# A nanobody against a Fusobacterium antitoxin-domain protein

The starting design is a nanobody whose three binding loops rest against a mostly helical surface of an antitoxin epsilon/PezA domain-containing protein from Fusobacterium. All structures and outcomes here are computed from modelled interfaces, not measured.

Target: MDSLYEVSQINEVNREGAAQILAKYRRYKENNNLKDGDNLVLDELENELVILYNSAFHPKTIKEAEKNENQLKLLHKIINKLTERK

Starting nanobody: QVQLQESGGGLVQAGGSLRLSCTTSGLTSSIGILSWFRQAPGEEREFVGAIRPIIDLTDYADSVKGRFTISRDNAKNTFYLQMNSLKTEDTAVYYCAATSSTLSLPEEAFRYWGQGTQVTVSS

In silico complex, binder last:
Amino acid sequence: MDSLYEVSQINEVNREGAAQILAKYRRYKENNNLKDGDNLVLDELENELVILYNSAFHPKTIKEAEKNENQLKLLHKIINKLTERK
Amino acid sequence: QVQLQESGGGLVQAGGSLRLSCTTSGLTSSIGILSWFRQAPGEEREFVGAIRPIIDLTDYADSVKGRFTISRDNAKNTFYLQMNSLKTEDTAVYYCAATSSTLSLPEEAFRYWGQGTQVTVSS
Repeated sequence: MDSLYEVSQINEVNREGAAQILAKYRRYKENNNLKDGDNLVLDELENELVILYNSAFHPKTIKEAEKNENQLKLLHKIINKLTERK
Repeated sequence: QVQLQESGGGLVQAGGSLRLSCTTSGLTSSIGILSWFRQAPGEEREFVGAIRPIIDLTDYADSVKGRFTISRDNAKNTFYLQMNSLKTEDTAVYYCAATSSTLSLPEEAFRYWGQGTQVTVSS
């Protein structure tokens, strides 16, 4: 199995997942009338989401792609719990 | 801009319990992760557990999972580490630490640190 192909496949899945989570989070902000500066922890969460989304466009190694996948899973968990508390 | 102070350390027999406190002040609404670390003499500091306060999500090192519990009291701006079924291997200085990040658990991500509290577990 070609490692460049494997990295590309993992990154494509991560890119799609990061876009979906970012969109879900931004809908949550809009629905709750949250603005930049209202909650510093949520601002940092969005920054971390944007960074992850951008890094999924630049495949490096399988290890880096798997790190991004693990962070994506954690972000799914965080965002799902945020939306449940409403 | 966050200040942290640990308390509650002491001497306890193996099999016993102890509760540590981490009192927070300053810009406490900016805490994305609050973590407990520990350091035994001659060892590197190791992760014990963490809480993400915005969603009350906890995470623990395998060596303490099932024995240690992190909780908080928002009215007192205090986080707790409840340590049960203590072992001599748990002897260490315990630190609480905070970061604005929501993802990163390595100790290098933590900007704010308490001074530490000693826990000694005798056999």

Numbering runs sequentially along each chain, without an antibody scheme. In CDR1, Leu27 and Ser30 lie against target Leu40. In CDR2, Arg52 meets target Leu74 and Ile78, while Ile54, Ile55 and Leu57 cover a patch including Val41, Lys77, Ile78, Lys81 and Leu82. In CDR3, Ser101 and Thr102 hydrogen-bond to target Glu48, and Leu103 touches Glu48, Leu74 and Leu75.

Every mutation is in the nanobody, and each mutant is built from and compared with the incumbent, the best design so far.

## Serine 29 to phenylalanine, leucine 103 to lysine

What follows from adding a ring and a charge? Predicted binding is far weaker, and the mutant cannot be placed reliably. Ser29 only grazes target Val41, but Leu103 lies against target Leu74 and Leu75. Lysine may suit those greasy neighbours poorly, though either mutation could be responsible.

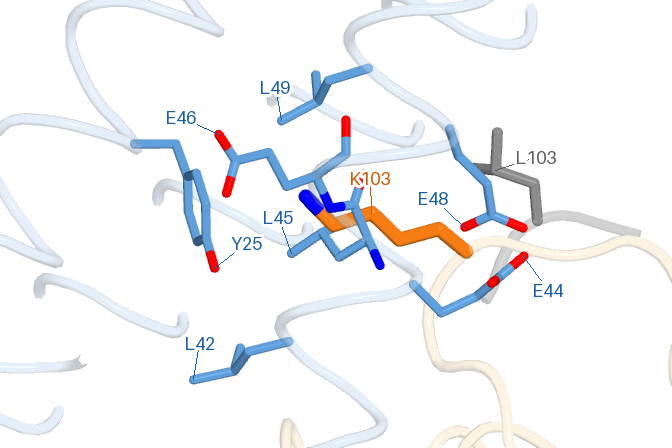
Leucine 103 to lysine near target Leu45 and Glu48, with the old side chain gray, the new one orange and target residues blue. Here and below, any dashes link polar atoms that lie close in one sampled model; the text goes by what most predictions agree on, which may be fewer bonds.

## Arginine 52 to methionine, leucine 103 to glutamate

How does this shift in charge fare? Predicted binding falls sharply, leaving no dependable pose. Both original residues touch target Leu74. Glutamate at 103 might repel target Glu48, but its effect is entangled with the loss of arginine.

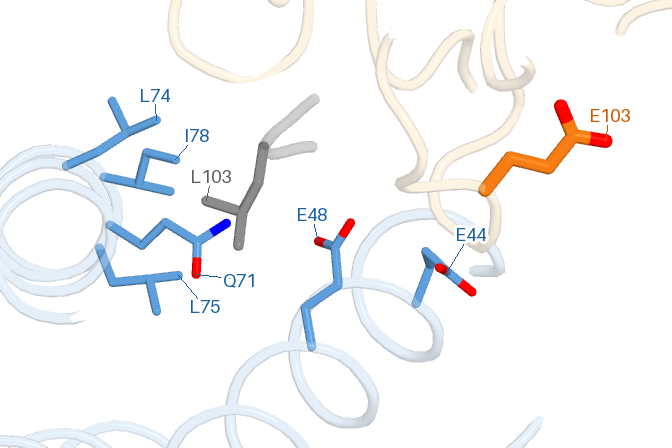
Leucine 103 to glutamate beside target Glu48, Leu74 and Leu75.

## Leucine 57 to valine

What does a shorter side chain do here? Predicted binding is stronger, and this mutant becomes the incumbent. Leu57 touches target Lys77, whereas valine makes no lasting contact. The benefit seems indirect: nanobody Ile54 trades target Leu42 for Ile78 and Lys81, and Ser30 gains a hydrogen bond to the target's Leu40 backbone.

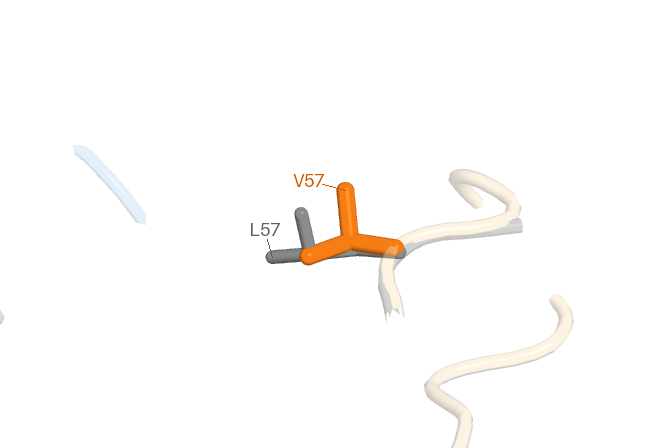
Leucine 57 to valine, with no target residue close enough to show.

## Glycine 32 to proline

How does a rigid residue fare in CDR1? Predicted binding is much weaker, with no trustworthy pose. Gly32 only brushes target Val41, so lost contact explains little. The loop may need glycine's small size or backbone freedom.

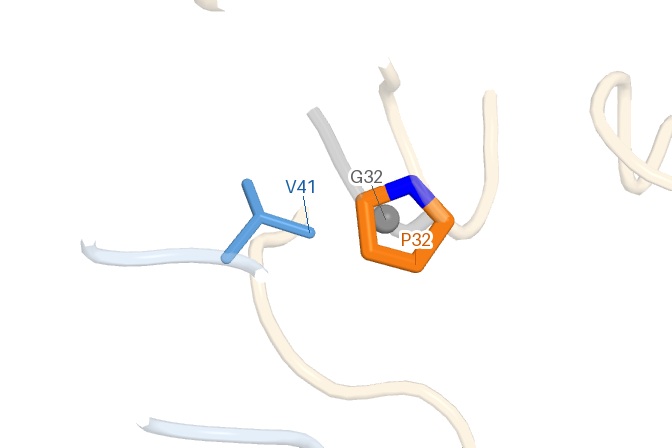
Glycine 32 to proline near target Val41.

## Serine 30 to asparagine

Does a larger polar group matter? Predicted binding is about the same, so the incumbent stays. Both residues lie against target Leu40 and hydrogen-bond to its backbone, apparently doing the same job.

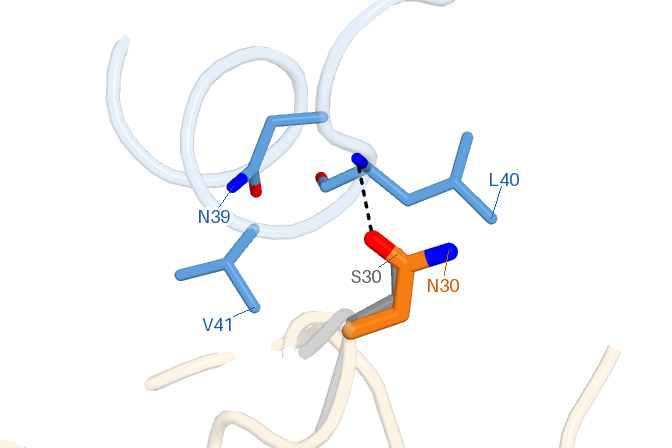
Serine 30 to asparagine beside target Asn39, Leu40 and Val41.

## Isoleucine 55 to valine

What is one carbon worth here? Predicted binding weakens. Valine keeps target Ile78 and Lys81 but exchanges Lys77 for Leu82. Other contacts rearrange, and nanobody Ser30 loses its hold on target Leu40, suggesting that isoleucine helps seat the whole binder.

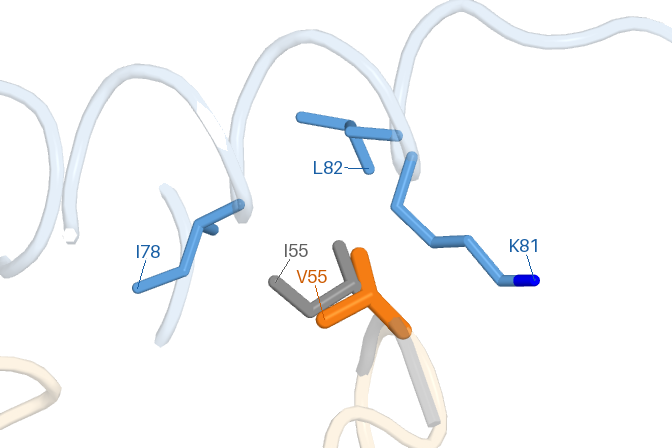
Isoleucine 55 to valine beside target Ile78, Lys81 and Leu82.

## Isoleucine 55 to tyrosine, serine 101 to lysine

What happens when both side chains grow? The mutant is predicted to bind far more weakly, and its placement is uncertain. Ile55 rests on target Lys77, Ile78 and Lys81, while Ser101 skims Glu44 and Glu48. Lysine could complement those acids, but either larger residue may fit badly.

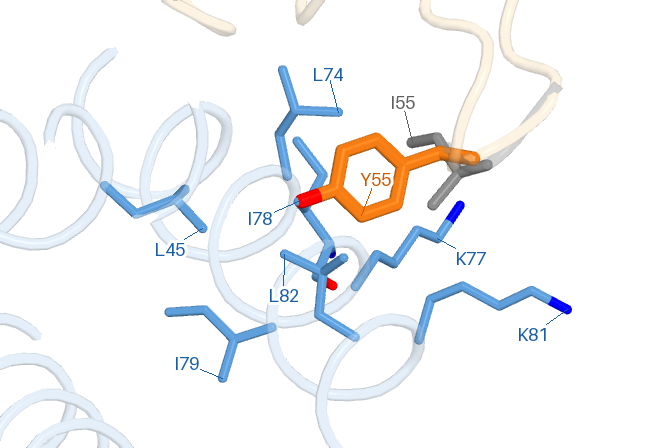
Isoleucine 55 to tyrosine among target Lys77, Ile78, Lys81 and Leu82.

## Arginine 52 to isoleucine, serine 100 to arginine

Can arginine move from CDR2 to CDR3? Predicted binding drops steeply, and no reliable pose emerges. Arg52 touches target Leu74, and Ser100 sits against Leu40 and Val41. A long, charged residue may crowd that hydrophobic pair, though neither mutation is isolated.

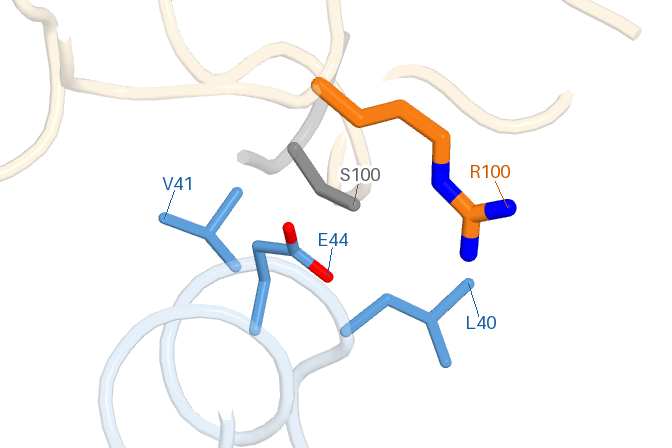
Serine 100 to arginine near target Leu40, Val41 and Glu44.

## Isoleucine 54 to leucine, threonine 102 to serine

How do two conservative mutations fare? Predicted binding is weaker. Leu54 keeps target Leu82 and gains Leu42, but loses Val41, Ile78 and Lys81. Ser102 retains its backbone hydrogen bond to target Glu48 while losing threonine's side-chain bond and its contacts with Leu45 and Ile78. Nanobody Ser30 also loses its hydrogen bond. Either mutation could be loosening the fit.

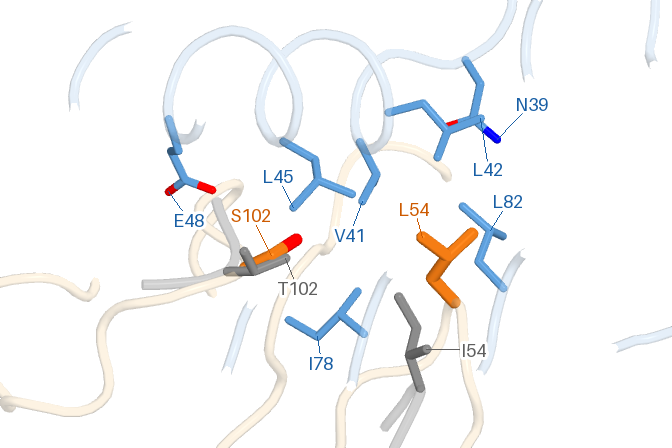
Threonine 102 to serine and isoleucine 54 to leucine, with target Val41, Glu48, Ile78 and Leu82.

## Arginine 52 to tyrosine, leucine 103 to asparagine

What do a ring and an amide bring? Predicted binding is far weaker, without a credible pose. Arg52 and Leu103 both meet target Leu74, and Leu103 also reaches Glu48, Gln71 and Leu75. Asparagine offers less hydrophobic surface, but arginine is again replaced alongside it.

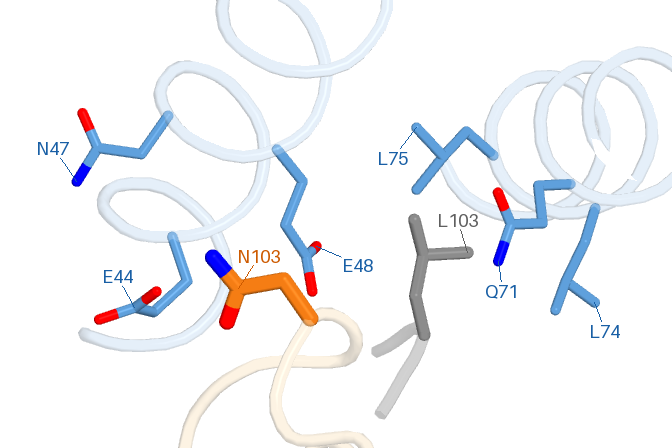
Leucine 103 to asparagine near target Glu48, Gln71, Leu74 and Leu75.

## Arginine 52 to leucine

What does this position do on its own? Predicted binding is much weaker, and the pose becomes unreliable. Arginine's contact with target Leu74 hardly explains so large an effect; it may also support the nanobody's loops. The earlier pairs that replace Arg52 therefore say little about their other mutations.

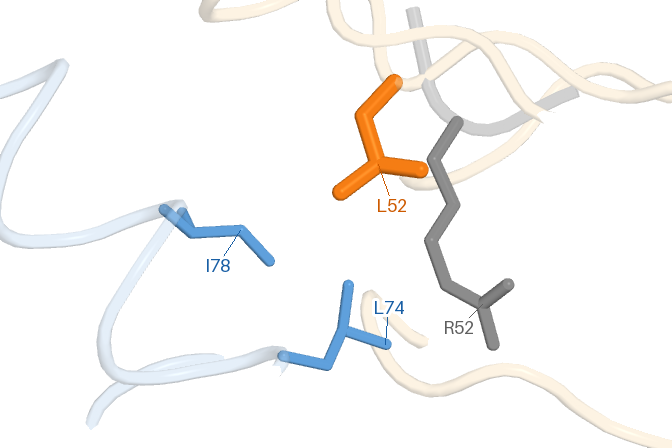
Arginine 52 to leucine near target Leu74 and Ile78.

## Serine 30 to asparagine, threonine 102 to asparagine

What do two amides change? Predicted binding strengthens, and both mutations enter the incumbent. Asn30 preserves serine's contacts with target Leu40. Asn102 keeps threonine's hydrogen bonds to target Glu48 and its contact with Ile78, trades Leu45 for Leu75, and adds a hydrogen bond to the Val41 backbone. Since Asn30 alone changes little, the likely source is Asn102, whose amide can both donate and accept hydrogen bonds.

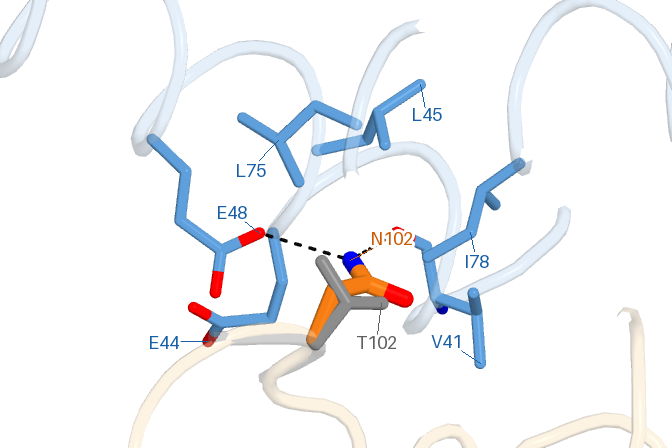
Threonine 102 to asparagine among target Val41, Glu48, Leu75 and Ile78.

## Serine 100 to proline

How does proline fare in CDR3? Predicted binding is essentially unchanged, and serine stays. Proline keeps target Leu40 and Val41 and adds Glu44, which also forms a salt bridge with nanobody Arg111. Extra contacts do not guarantee a predicted gain.

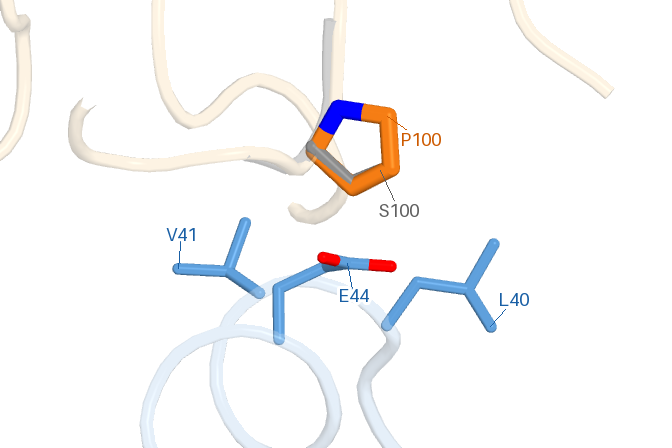
Serine 100 to proline beside target Leu40, Val41 and Glu44.

## Serine 29 to glutamate

What does a negative charge do here? Predicted binding holds level, and the incumbent stands. Serine skims target Asn39 and Val41, and glutamate only Val41, so this position seems peripheral. Nanobody Ile55 loses target Lys81 without evident cost.

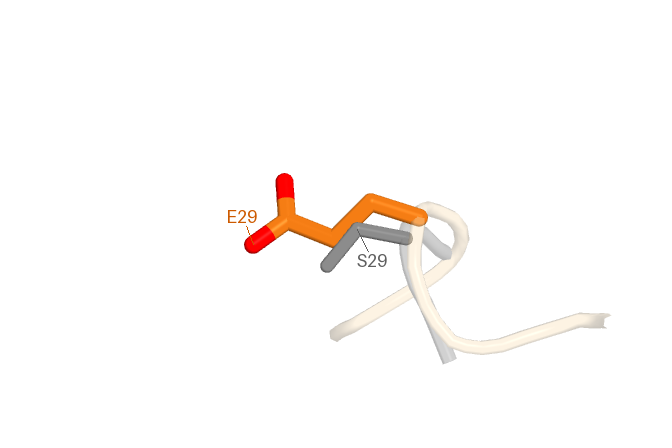
Serine 29 to glutamate, with no target residue near enough to draw.

## Asparagine 102 to tyrosine

How does a ring compare with the amide? Predicted binding is far weaker. Tyrosine touches target Val41, Glu44, Leu45 and Ile78 and keeps the backbone bond to Glu48, but loses asparagine's side-chain hydrogen bonds. Nanobody Asn30, Ser100 and Leu103 also lose interactions, suggesting that the bulk disturbs the wider interface.

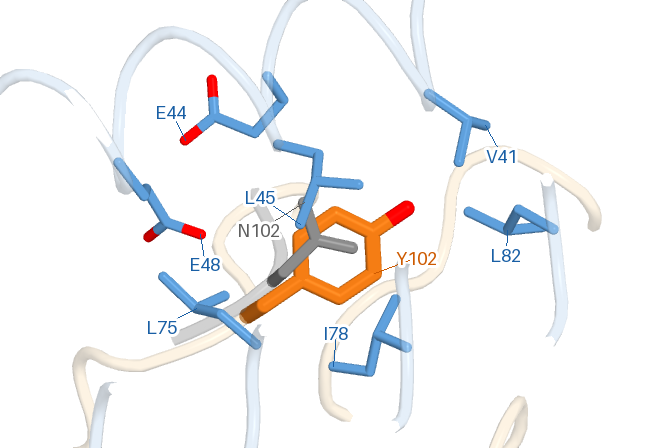
Asparagine 102 to tyrosine among target Val41, Glu44, Leu45 and Glu48.

## Asparagine 30 to valine

What if this position turns hydrophobic? Predicted binding is weaker. Valine only grazes target Val41, giving up both the contact with Leu40 and the hydrogen bond to its backbone. Serine and asparagine can each supply that bond, which probably explains the preference.

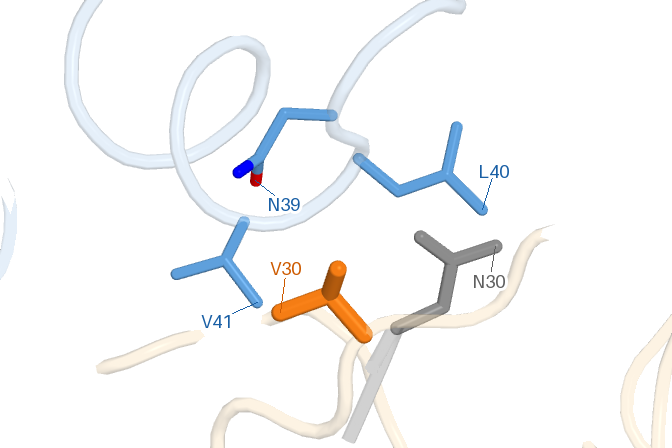
Asparagine 30 to valine near target Asn39, Leu40 and Val41.

## Isoleucine 54 to tryptophan, serine 101 to tyrosine

What comes of two aromatic residues? Predicted binding declines greatly, and the nanobody cannot be positioned with confidence. Ile54 nestles against target Ile78, Lys81 and Leu82, while Ser101 hydrogen-bonds to Glu48. Either ring might be too large.

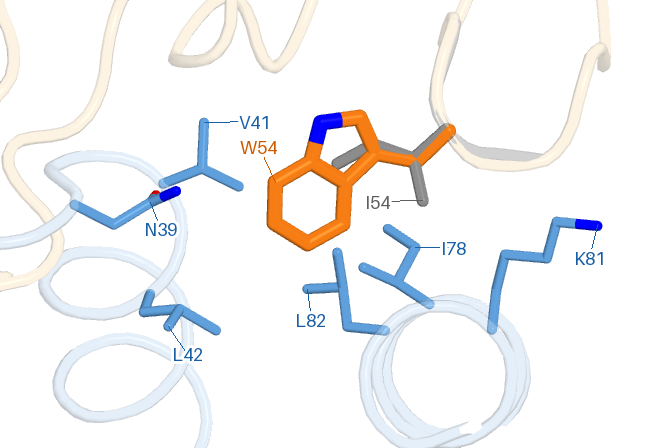
Isoleucine 54 to tryptophan near target Val41, Ile78, Lys81 and Leu82.

## Glycine 32 to tryptophan, serine 100 to histidine

What if two small residues become rings? Predicted binding is much weaker, with no dependable placement. Gly32 brushes target Val41, and Ser100 touches Leu40 and Val41. Crowding is plausible, though the mutations cannot be separated.

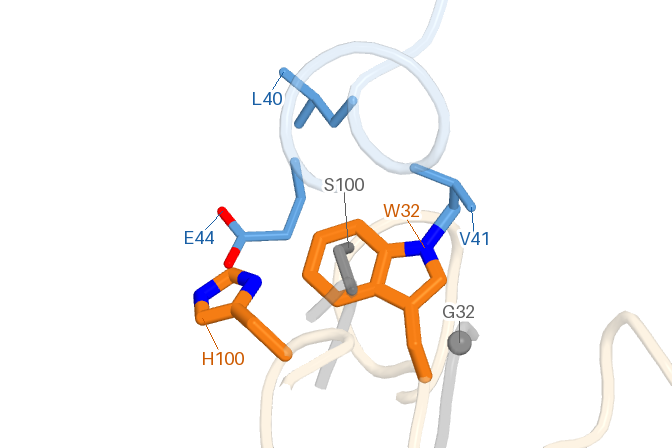
Serine 100 to histidine and glycine 32 to tryptophan near target Leu40, Val41 and Glu44.

## Aspartate 56 to glycine, proline 106 to serine

What does greater loop freedom do? Predicted binding is stronger, and the mutant becomes the incumbent. Neither position holds a target contact before or after. Nanobody Ser101 gains target Glu44, while Leu103 loses Leu74. The loops may settle more comfortably, but the contacts neither explain the gain nor single out a mutation.

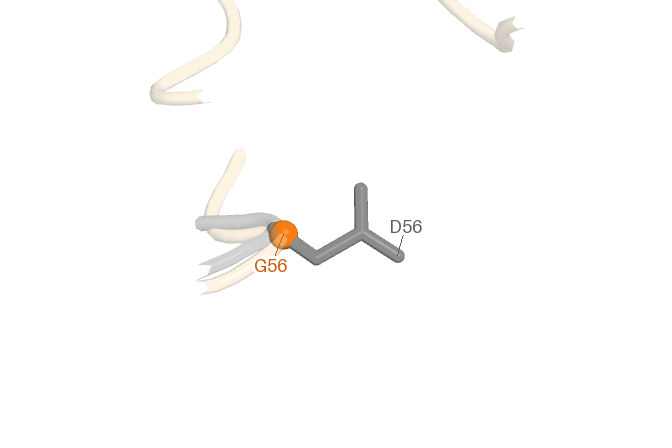
Aspartate 56 to glycine, with no target residue close enough to appear.

## What this target wants

The best design carries Asn30, Gly56, Val57, Asn102 and Ser106. Its predicted binding is far stronger than the starting design's, with moderate confidence in the modelled interface.

Final nanobody: QVQLQESGGGLVQAGGSLRLSCTTSGLTSNIGILSWFRQAPGEEREFVGAIRPIIGVTDYADSVKGRFTISRDNAKNTFYLQMNSLKTEDTAVYYCAATSSNLSLSEEAFRYWGQGTQVTVSS

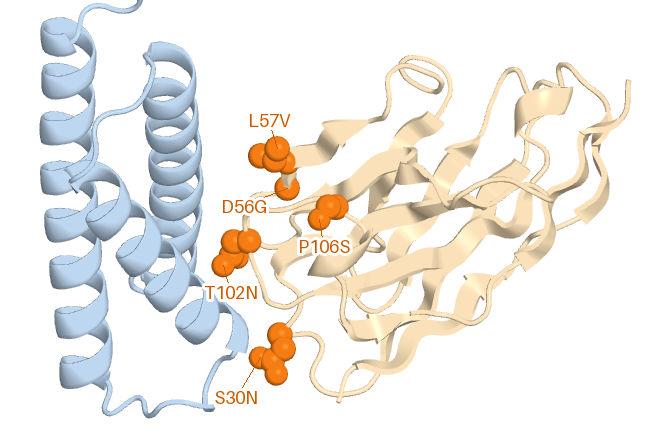
The final complex, with the target pale blue, the nanobody pale orange and side chains that differ from the start as orange spheres.

The predictions favor compact polar residues where the target offers hydrogen bonds: asparagine at nanobody position 102, bridging target Glu48 and the Val41 backbone, and serine or asparagine at 30, facing the Leu40 backbone. They favor keeping nanobody Ile54 and Ile55 over the target's patch around Ile78, and Arg52 beside target Leu74. Leu103 suits target Leu75, although it is never mutated alone.

Elsewhere in the nanobody, the predictions lean toward glycine at 32, small residues at 100 and 101, valine at 57, and Gly56 paired with Ser106. They disfavor proline at 32, valine at 30 or 55, and tyrosine at 102. Every mutant that introduces an aromatic ring is predicted to bind far more weakly, though most carry a second mutation, so added bulk is best avoided at the positions tried.